Designing an Antibody Fv Against Peptidase E

The target is Peptidase E from Bacillales, possibly a single domain of the protein. Its site combines loops rich in acidic residues with a neighboring helix and a short stretch of strand.

Target sequence: MESFVLEKDILYVGGGNTKNLLALWKEWGLDSILRKAWEEGVILAGLSAGAICWFEQGVTDSYGDGLEPINCLGFLKGSNCPHYDGETERRPAYHKLMETNKLHSGIALDDGVAIHYKEKEIHKIVSSRPNAKAYSVSLEKGITERELHAEYLGSE

Starting Fv: VH: QVQLVQSGAEVKKPGASVKVSCKASGYTITFDIINWVRQAPGQGLEWMGWIYAFNGLTNYAQKVQGRVTMTADTSTSTAYMDLRSLRSDDTAVYYCARLLFYEEGKYKSVWGQGTTVTVSS VL: DIVMTQTPLSLSVTPGQPASISCKSSQSVLDLSGNNLLYWYLQKPGQPPQLLIYKASNRFSGVPDRFSGSGSGTDFTLKISRVEAEDVGIYYCMQSLGNLPTFGQGTKVEIK

Here is the predicted structure of the unmutated complex.
């Protein structure tokens, strides 16, 4: 398993149940292998569950009861909330979980937005939808939300 | 236990404005999306818009775009819907609602009692 | 705007018999997270609407198990396995894709 993973240039993780995915990876030691691959320059990418898994925390419906915090691999600092404009309750849930100290500050992404990190820093944000955005969301004396510019890649 | 309590009935003339209030009792509305839904006599439900009290972000139905303003005051836990240039076909019961939200491990839904607005000459 | 079409618009049911209400949307209400953003409400006479089913098939807290929702994409169904007197009222489907809710026309359910 380790040598197979380390030979790749890019590893892409699809959507699915975030809780099950992380539990399976930890049981088989894939979390350690993925960290080694990342440190050796393998590109780690993902969608939905496969995107939040790289952060310290994420917002998930993997527990079946609604939107809950989940601890992830912690390669990237902070939390991640995907589907920010997809469900009405996502944005308020992210704010409330953060305000009650159940989630770290982090990055929220509307559907169709992709974020590219180089090492641990945001390099570029792009979108497949003209009005989709990304946000830096932080807890200071209260919740602060700062829009991050996403470059629309489509034709008008 | 969250309740949404609306202001009382209003009678207005065509061309006037009405402002309906929606107060959350026992809780702050800071992280709430408050929807406004109206129902003309004998008719179905019509969504008018919502406001996110935290940042004042709004979204309005096309039919009322330009005539409606929704606001919120988090310090009083009160949302407002202001409808201008009233017409007789604005006669309706106006509801505020949290249509669906997630809190403390489960989904919830809360509606105000409704505010009757009558527009007649 | 996504148009929601309910059929039938009126339904007269013998007590204890099943009832079925159809809701069709003008476009898919399946979001990118895999949720069908479709909801069923009941408005009893003289009351505000109350939620019965969220996200197509999930019964809201306190809703009897004789109510069930099914469907995906554009075609949805609310079923009442045995209609009781307290089920009288107007049933609405609603979608919320893109944070732009729209309601169906309503289906009036009566006991005959």
């Amino acid at each position: 398993m380790e040598s197979f993973v380390l030979e790749k240039d890019i590893l892409y993780v699809g959507g699915g149940n975030t809780k099950n995915l992380l539990a399976l990876w930890k049981e088989w030691g894939l979390d350690s292998i993925l960290r080694k691959a990342w440190e050796e320059g393998v590109i780690l990418a993902g969608l939905s569950a496969g995107a939040i898994c790289w952060f310290e925390q994420g917002v998930t419906d993997s527990y079946g009861d609604g939107l809950e915090p989940i601890n992830c691999l912690g390669f990237l600092k902070g939390s991640n909330c995907p589907h920010y404009d997809g469900e009405t309750e996502r944005r308020p849930a992210y704010h409330k979980l953060m305000e009650t100290n159940k989630l770290h500050s982090g990055i929220a992404l509307d559907d169709g937005v992709a974020i590219h990190y180089k090492e641990k820093e945001i390099h570029k944000i792009v979108s497949s939808r003209p009005n989709a955005k990304a946000y830096s969301v932080s807890l200071e004396k209260g919740i602060t939300e700062r829009e991050l510019h996403a470059e629309y890649l489509g034709s008008e | 236990q969250v309740q949404l309590v609306q202001s009382g009935a209003e009678v207005k003339k065509p061309g006037a404005s009405v402002k309906v209030s929606c107060k959350a009792s026992g809780y702050t509305i800071t992280f709430d999306i408050i929807n406004w839904v109206r129902q003309a006599p004998g008719q179905g439900l019509e969504w008018m818009g919502w406001i996110y009290a935290f940042n004042g972000l709004t979204n309005y139905a096309q039919k009322v775009q330009g005539r409606v303003t929704m606001t919120a005051d988090t310090s009083t836990s009160t949302a407002y819907m202001d409808l201008r240039s009233l017409r007789s076909d604005d006669t309706a019961v106006y509801y505020c609602a949290r249509l669906l939200f997630y809190e403390e491990g489960k989904y919830k839904s809360v509606w105000g009692q409704g505010t009757t607005v009558t527009v007649s000459s | 705007d996504i148009v929601m079409t309910q059929t039938p618009l009126s339904l007269s049911v013998t007590p204890g018999q099943p009832a079925s209400i159809s809701c069709k949307s003008s476009q898919s209400v399946l979001d990118l997270s895999g949720n069908n953003l479709l909801y069923w409400y009941l408005q009893k006479p003289g009351q505000p609407p109350q939620l019965l089913i969220y996200k197509a098939s999930n019964r809201f807290s306190g809703v009897p198990d004789r109510f069930s929702g099914s469907g995906s994409g554009t075609d949805f169904t609310l079923k009442i396995s045995r209609v009781e007197a307290e089920d009288v009222g107007i049933y609405y489907c609603m979608q919320s894709l893109g944070n732009l809710p729209t309601f169906g026309q309503g289906t009036k359910v009566e006991i005959k």

Binder residues carry H: for the heavy chain or L: for the light chain, and unprefixed residues belong to the target. Numbering is sequential along each chain and follows no antibody scheme. All structures and binding outcomes here are computer predictions, not measurements. Each variant is compared with its parent, the best design so far.

The first variant changes L:leucine 32 to tyrosine, L:serine 33 to tyrosine and L:lysine 55 to threonine. It is predicted to bind more weakly than the parent. Both rings find partners, L:Tyr32 at Gly15, Ser48 and His83, and L:Tyr33 at Val59, Asp61 and Arg90. However, Glu87 loses its hydrogen bonds from L:Ser33 and L:Asn35, and threonine cannot replace the lysine's salt bridges to Glu87 and Glu89. These polar losses probably outweigh the new packing.

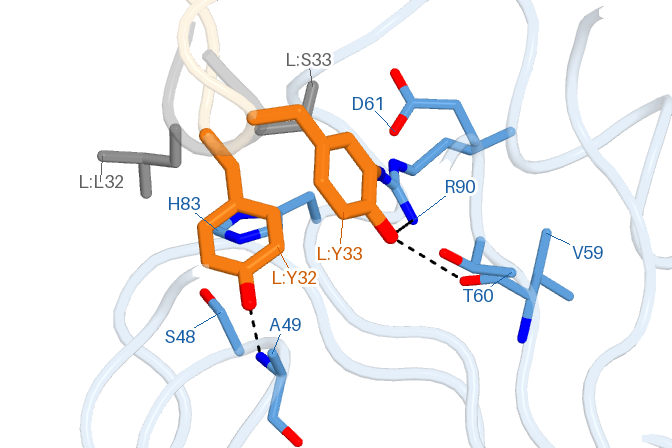
L:Leucine 32 to tyrosine and L:serine 33 to tyrosine near Asp61, His83 and Arg90, with the parent laid onto the new pose, old side chains gray, new ones orange and target residues blue. In every panel, a dashed line is a polar contact in that particular model; the text counts only contacts that most of the models share.

Predicted affinity with H:phenylalanine 31 to tyrosine, H:isoleucine 33 to leucine, H:tyrosine 52 to threonine and H:asparagine 55 to glutamate is severely compromised. In the parent, the first three residues cover the helix region around Pro92 and His95, and H:Tyr52 hydrogen bonds to His95. The variant cannot be placed reliably, so disruption of this patch is only an inference.

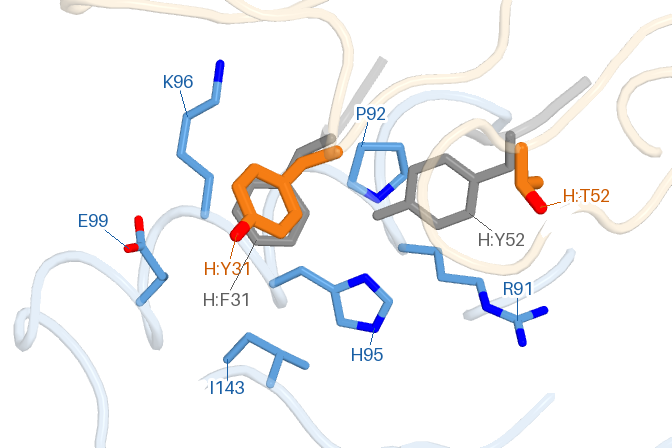
H:Phenylalanine 31 to tyrosine and H:tyrosine 52 to threonine, laid onto the parent's pose near Pro92, His95 and Lys96.

In the model, changing H:tyrosine 27 to phenylalanine, H:tyrosine 102 to leucine and L:serine 96 to proline decreases binding. H:Leu102 still touches Gly66 and Leu67 but loses the tyrosine's hydrogen bonds to Glu68 and the Asp65 backbone. L:Pro96 gains a backbone hydrogen bond to Thr88, and position H:27 makes no lasting contact either way. The missing ring at H:102 is a plausible cause, though it is not tested alone.

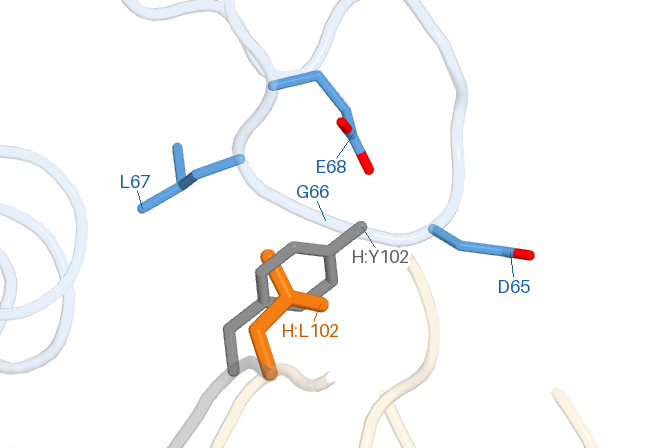
H:Tyrosine 102 to leucine beside Asp65, Gly66, Leu67 and Glu68.

Next comes L:aspartate 31 to lysine alone. Predicted affinity worsens. The aspartate sits near the like-charged Glu87, whereas lysine touches Gly86 and pairs with Asp111. Yet L:Leu32 loses its contact with Asp111, and L:Lys55 its salt bridge to Glu87. A complementary charge can apparently cost its neighbors more than it adds.

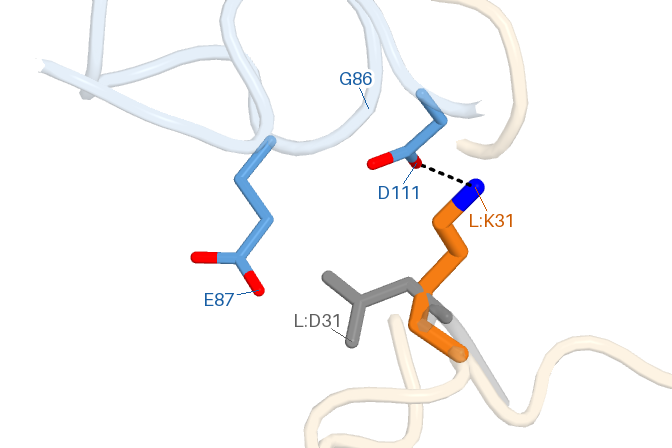
L:Aspartate 31 to lysine near Gly86, Glu87 and Asp111.

Following H:phenylalanine 31 to glutamate, H:tyrosine 107 to alanine, L:glycine 98 to alanine and L:asparagine 99 to phenylalanine, the modelled complex is far less stable. The substitutions remove rings that rest on the helix and on Gly66, along with an amide at Thr88. Glutamate might also repel Glu99, but no dependable structure emerges to separate these effects.

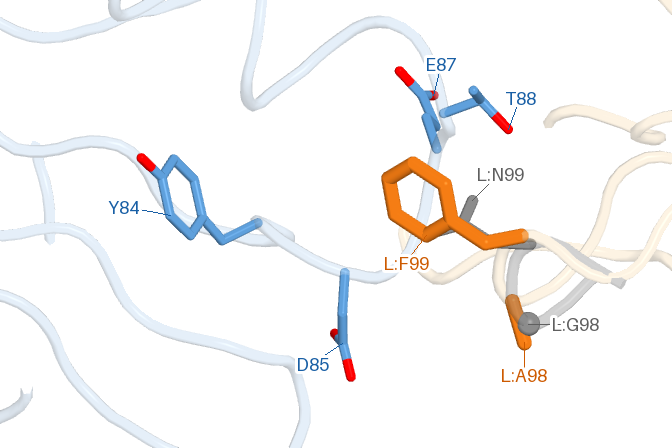
L:Asparagine 99 to phenylalanine and L:glycine 98 to alanine, laid onto the parent's pose near Asp85, Glu87 and Thr88.

Now consider L:serine 33 to arginine. This variant is predicted to bind about as strongly as the parent. Arginine replaces a hydrogen bond to Glu87 with salt bridges to Asp61 and Glu87. It also approaches the positive Arg90, while L:Asn35 and L:Lys55 lose their bonds to Glu87. Gains and losses seem to cancel, and the parent stays.

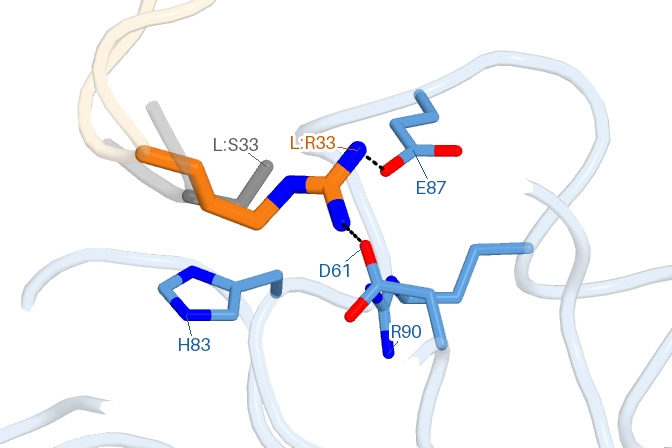
L:Serine 33 to arginine among Asp61, His83, Glu87 and Arg90.

Computed affinity with H:phenylalanine 54 to leucine, H:asparagine 55 to histidine, H:glycine 105 to serine and L:leucine 37 to arginine is essentially unaltered. H:Leu54 keeps the contacts with His95 and Ile143, H:His55 hydrogen bonds to the Ile143 backbone, and L:Arg37 adds a salt bridge to Glu89. Perhaps offsetting this, H:Phe31 leaves Ile143 and H:Tyr102 leaves Glu68. None of the substitutions is kept.

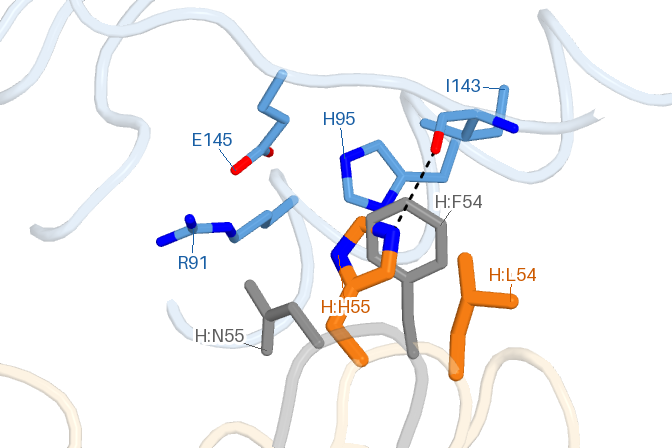
H:Phenylalanine 54 to leucine and H:asparagine 55 to histidine near His95, Ile143 and Glu145.

According to the model, changing H:tyrosine 52 to tryptophan, L:aspartate 31 to isoleucine and L:asparagine 99 to leucine greatly decreases binding. The side chains that hydrogen bond to His95 and Thr88 are replaced, and tryptophan may be too bulky beside Pro92. This remains conjecture, because the variant's placement is uncertain.

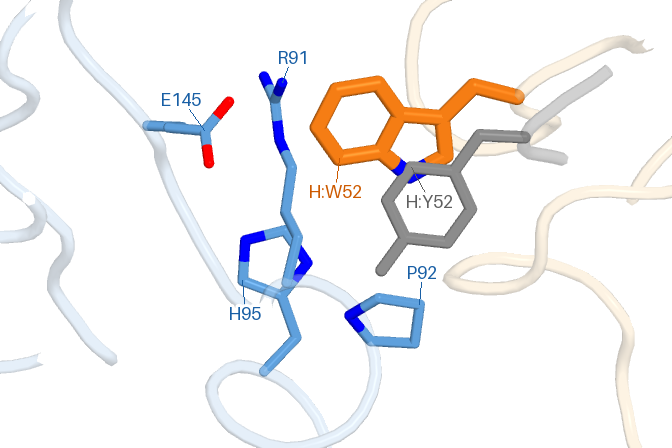
H:Tyrosine 52 to tryptophan, laid onto the parent's pose near Arg91, Pro92 and His95.

Take L:asparagine 99 to glycine alone. Predicted affinity improves, and this variant becomes the parent. Glycine gives up the hydrogen bonds to Thr88 and only grazes the target. In exchange, L:Gly98 forms a backbone hydrogen bond with Gly86, H:Trp50 meets Thr88, and L:Asp31 rests against Glu87, although L:Lys55 loses its bridge there. Removing the side chain probably lets CDR-L3 settle against the target loop, so even a hydrogen-bonded residue can be worth replacing.

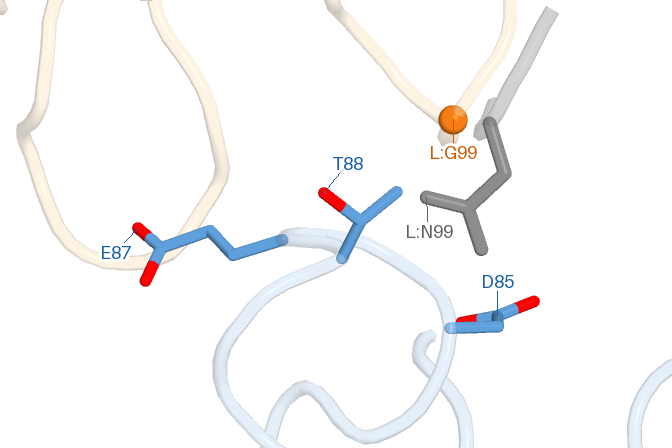
L:Asparagine 99 to glycine beside Asp85, Glu87 and Thr88.

After H:tyrosine 102 to tryptophan, L:tyrosine 54 to isoleucine, L:lysine 55 to arginine and L:glycine 99 to tyrosine, the complex is predicted to be less stable. H:Trp102 keeps most of the old contacts, L:Arg55 trades Glu89 for Asp61 and Glu87, and L:Tyr99 hydrogen bonds to the backbone of Tyr84, Glu87 and Thr88. The contacts do not readily explain the decline, though the packing that H:Trp50 and L:Asp31 gained with glycine disappears.

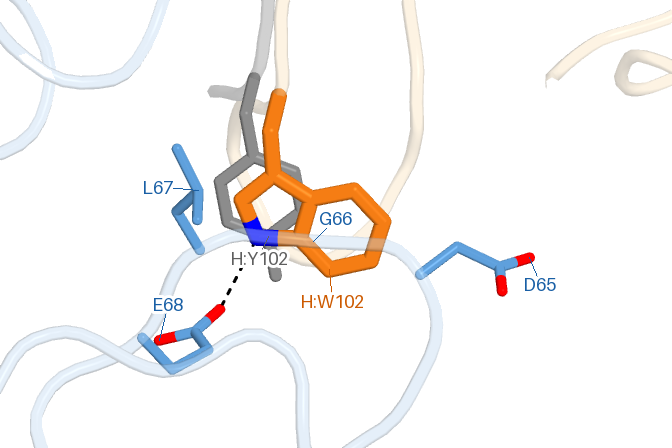
H:Tyrosine 102 to tryptophan beside Asp65, Gly66 and Glu68.

Another variant combines H:threonine 30 to lysine, H:phenylalanine 54 to tyrosine and L:glycine 98 to histidine. It is predicted to bind more strongly and becomes the parent. H:Lys30 reaches Glu99 with a salt bridge from a previously idle position. H:Tyr54 gives up His95 but stays on Ile143 and hydrogen bonds to its backbone. L:His98 preserves the backbone bond with Gly86 while adding contact with Asp85 and hydrogen bonds to Asp111 and Arg129. Each may contribute, and together they seem to outweigh H:Tyr102 losing Glu68.

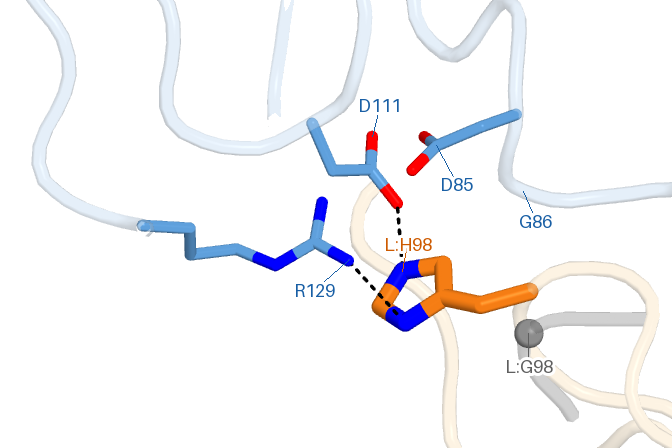
L:Glycine 98 to histidine among Asp85, Gly86, Asp111 and Arg129.

Expected affinity with H:tyrosine 102 to phenylalanine, H:lysine 108 to arginine, H:serine 109 to alanine and L:alanine 56 to asparagine is about unchanged, so the parent stays. Phenylalanine lies against Asp65 and Gly66 just as tyrosine does, suggesting that the hydroxyl is dispensable in this parent. The other positions have no lasting target contact before or after.

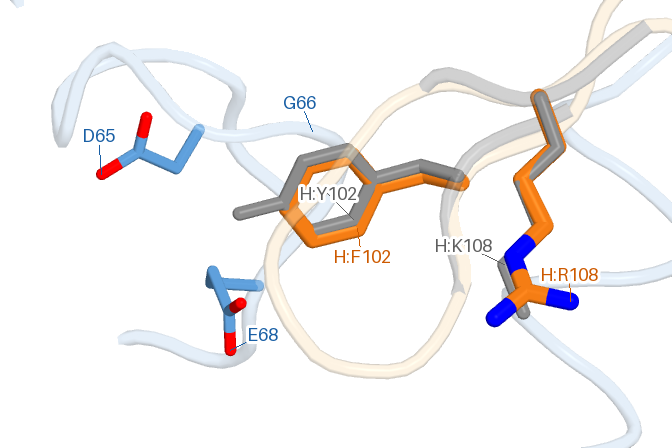
H:Tyrosine 102 to phenylalanine and H:lysine 108 to arginine, with Asp65, Gly66 and Glu68.

In the model, changing H:leucine 100 to phenylalanine, H:tyrosine 102 to phenylalanine, L:aspartate 31 to histidine and L:proline 101 to tyrosine increases binding. All four are carried forward. L:His31 removes a negative charge beside Glu87, nestles against His83, Gly86 and Glu87, and hydrogen bonds to Asp111. L:Ser33 and L:Asn35 also regain their bonds to Glu87, so histidine may suit its neighbors better than lysine does. L:Tyr101 hydrogen bonds to Thr88, which proline does not reach. The two heavy-chain positions keep the same contacts, which points to the light chain without proving its role.

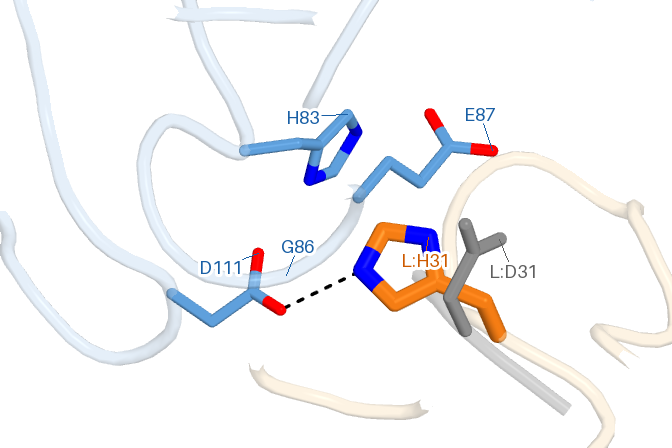
L:Aspartate 31 to histidine among His83, Gly86, Glu87 and Asp111.

Next is H:glutamate 103 to tryptophan. Predicted affinity is roughly maintained, and the parent stays. Either side chain merely brushes Lys96, which probably explains why so large a chemical change matters so little.

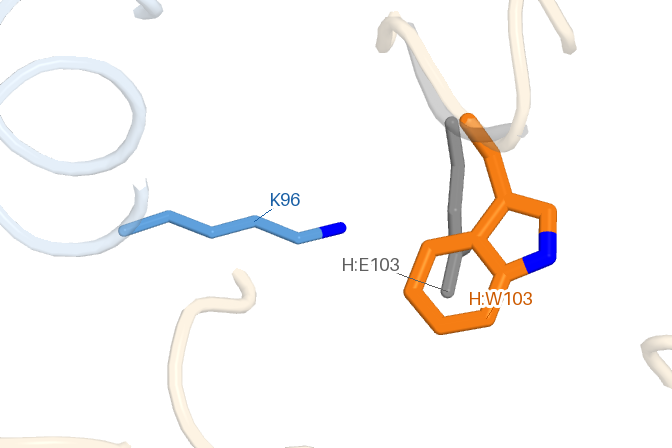
H:Glutamate 103 to tryptophan near Lys96.

Following H:leucine 57 to valine, H:tyrosine 107 to valine, L:serine 33 to threonine and L:glycine 99 to leucine, the modelled complex is less stable. The shorter H:Val57 scarcely reaches Arg91, and H:Val107 loses the tyrosine's packing and hydrogen bond at Gly66. L:Thr33 keeps the bond to Glu87 and L:Leu99 meets Thr88, but L:Asn35 loses Asp61. Either the lost contacts or the renewed bulk at L:99 could be responsible.

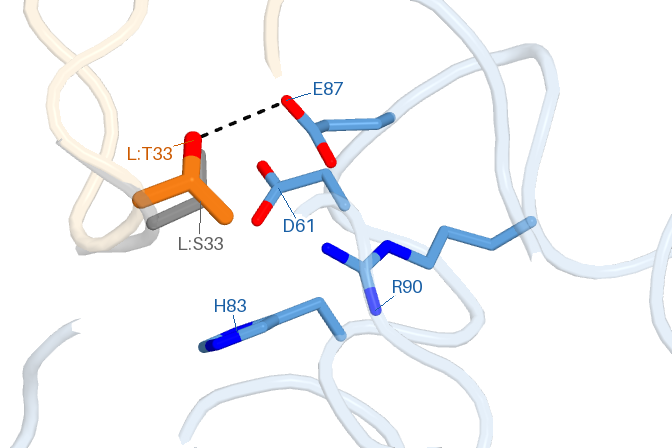
L:Serine 33 to threonine near Asp61, His83 and Glu87.

Introduce H:asparagine 55 to threonine, H:tyrosine 107 to tryptophan and L:serine 33 to glycine, and you get no appreciable shift in predicted binding. Hydrogen bonds to Gly66 and Glu87 go, H:55 remains peripheral, and H:Trp50 returns to Thr88. Neither bond appears essential, though the parent is retained.

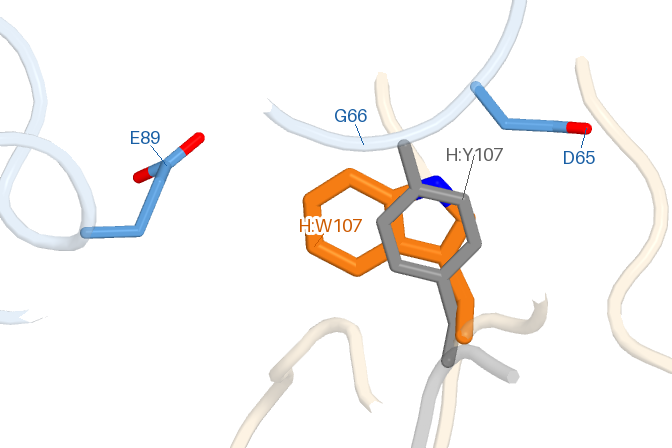
H:Tyrosine 107 to tryptophan near Asp65, Gly66 and Glu89.

Consider H:phenylalanine 31 to leucine, H:tyrosine 54 to leucine, L:leucine 32 to tyrosine and L:asparagine 35 to serine. This variant is predicted to bind more weakly than the parent. H:Leu31 keeps His95 and Lys96 but loses Glu99, and H:Leu54 lacks the hydrogen bond to Ile143. L:Ser35 loses the asparagine's bonds to Asp61 and Glu87, while L:Tyr32 adds little. The smaller side chains seem to fall short of their partners.

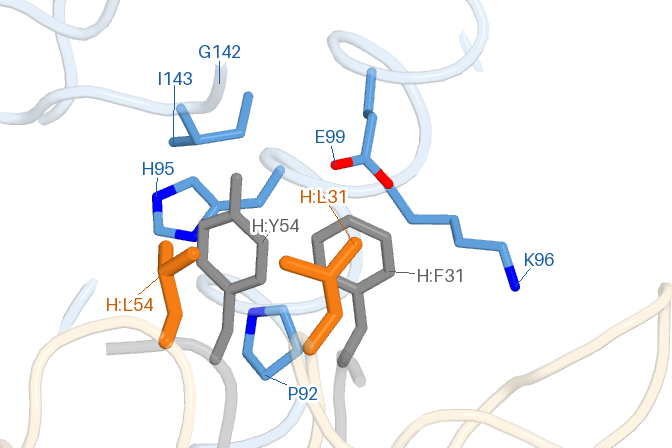
H:Phenylalanine 31 to leucine and H:tyrosine 54 to leucine near His95, Lys96, Glu99 and Ile143.

The best design is therefore the standing parent, which is predicted to bind far better than the start and has a confidently modelled interface. It carries H:Lys30, H:Tyr54, H:Phe100, H:Phe102, L:His31, L:His98, L:Gly99 and L:Tyr101.

Final Fv: VH: QVQLVQSGAEVKKPGASVKVSCKASGYTIKFDIINWVRQAPGQGLEWMGWIYAYNGLTNYAQKVQGRVTMTADTSTSTAYMDLRSLRSDDTAVYYCARLFFFEEGKYKSVWGQGTTVTVSS VL: DIVMTQTPLSLSVTPGQPASISCKSSQSVLHLSGNNLLYWYLQKPGQPPQLLIYKASNRFSGVPDRFSGSGSGTDFTLKISRVEAEDVGIYYCMQSLHGLYTFGQGTKVEIK

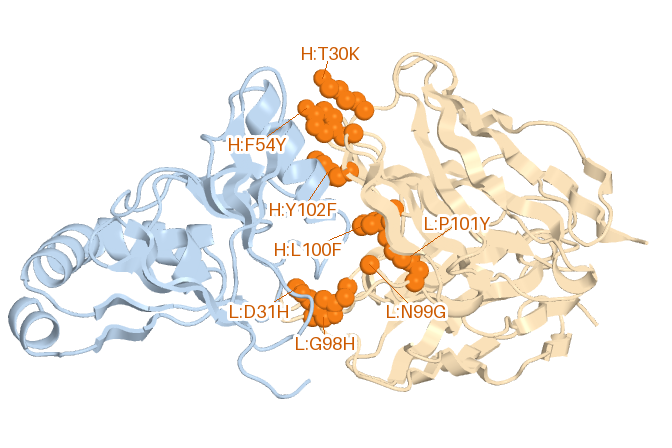
The final complex, with the target pale blue, the binder pale orange and side chains that differ from the start as orange spheres.

On the helix and adjoining strand, the predictions favor a largely aromatic heavy-chain surface: H:Phe31 and H:Tyr52 around His95, H:Tyr54 at Ile143, and the aliphatic H:Ile33 and H:Leu57 at Pro92 and Arg91. H:Lys30 supplies a positive charge beside Glu99. Over Asp65 and Gly66, either phenylalanine or tyrosine serves at H:102.

At the acidic loops, the predictions favor hydrogen bonding and close fit. That means histidines at L:31 and L:98 toward Asp111, glycine at L:99, tyrosine at L:101 for Thr88, and asparagine at L:35 for Asp61 and Glu87, with L:Lys55 kept for Glu89. Among the adopted substitutions, only the glycine shows its benefit in isolation.

The predictions argue against bulk at L:99, tyrosine at L:32, and replacing H:Phe31, H:Tyr52 or L:Lys55, although that evidence comes from combined substitutions. They also give no reward for simply adding positive charge to CDR-L1, where new salt bridges come with losses elsewhere.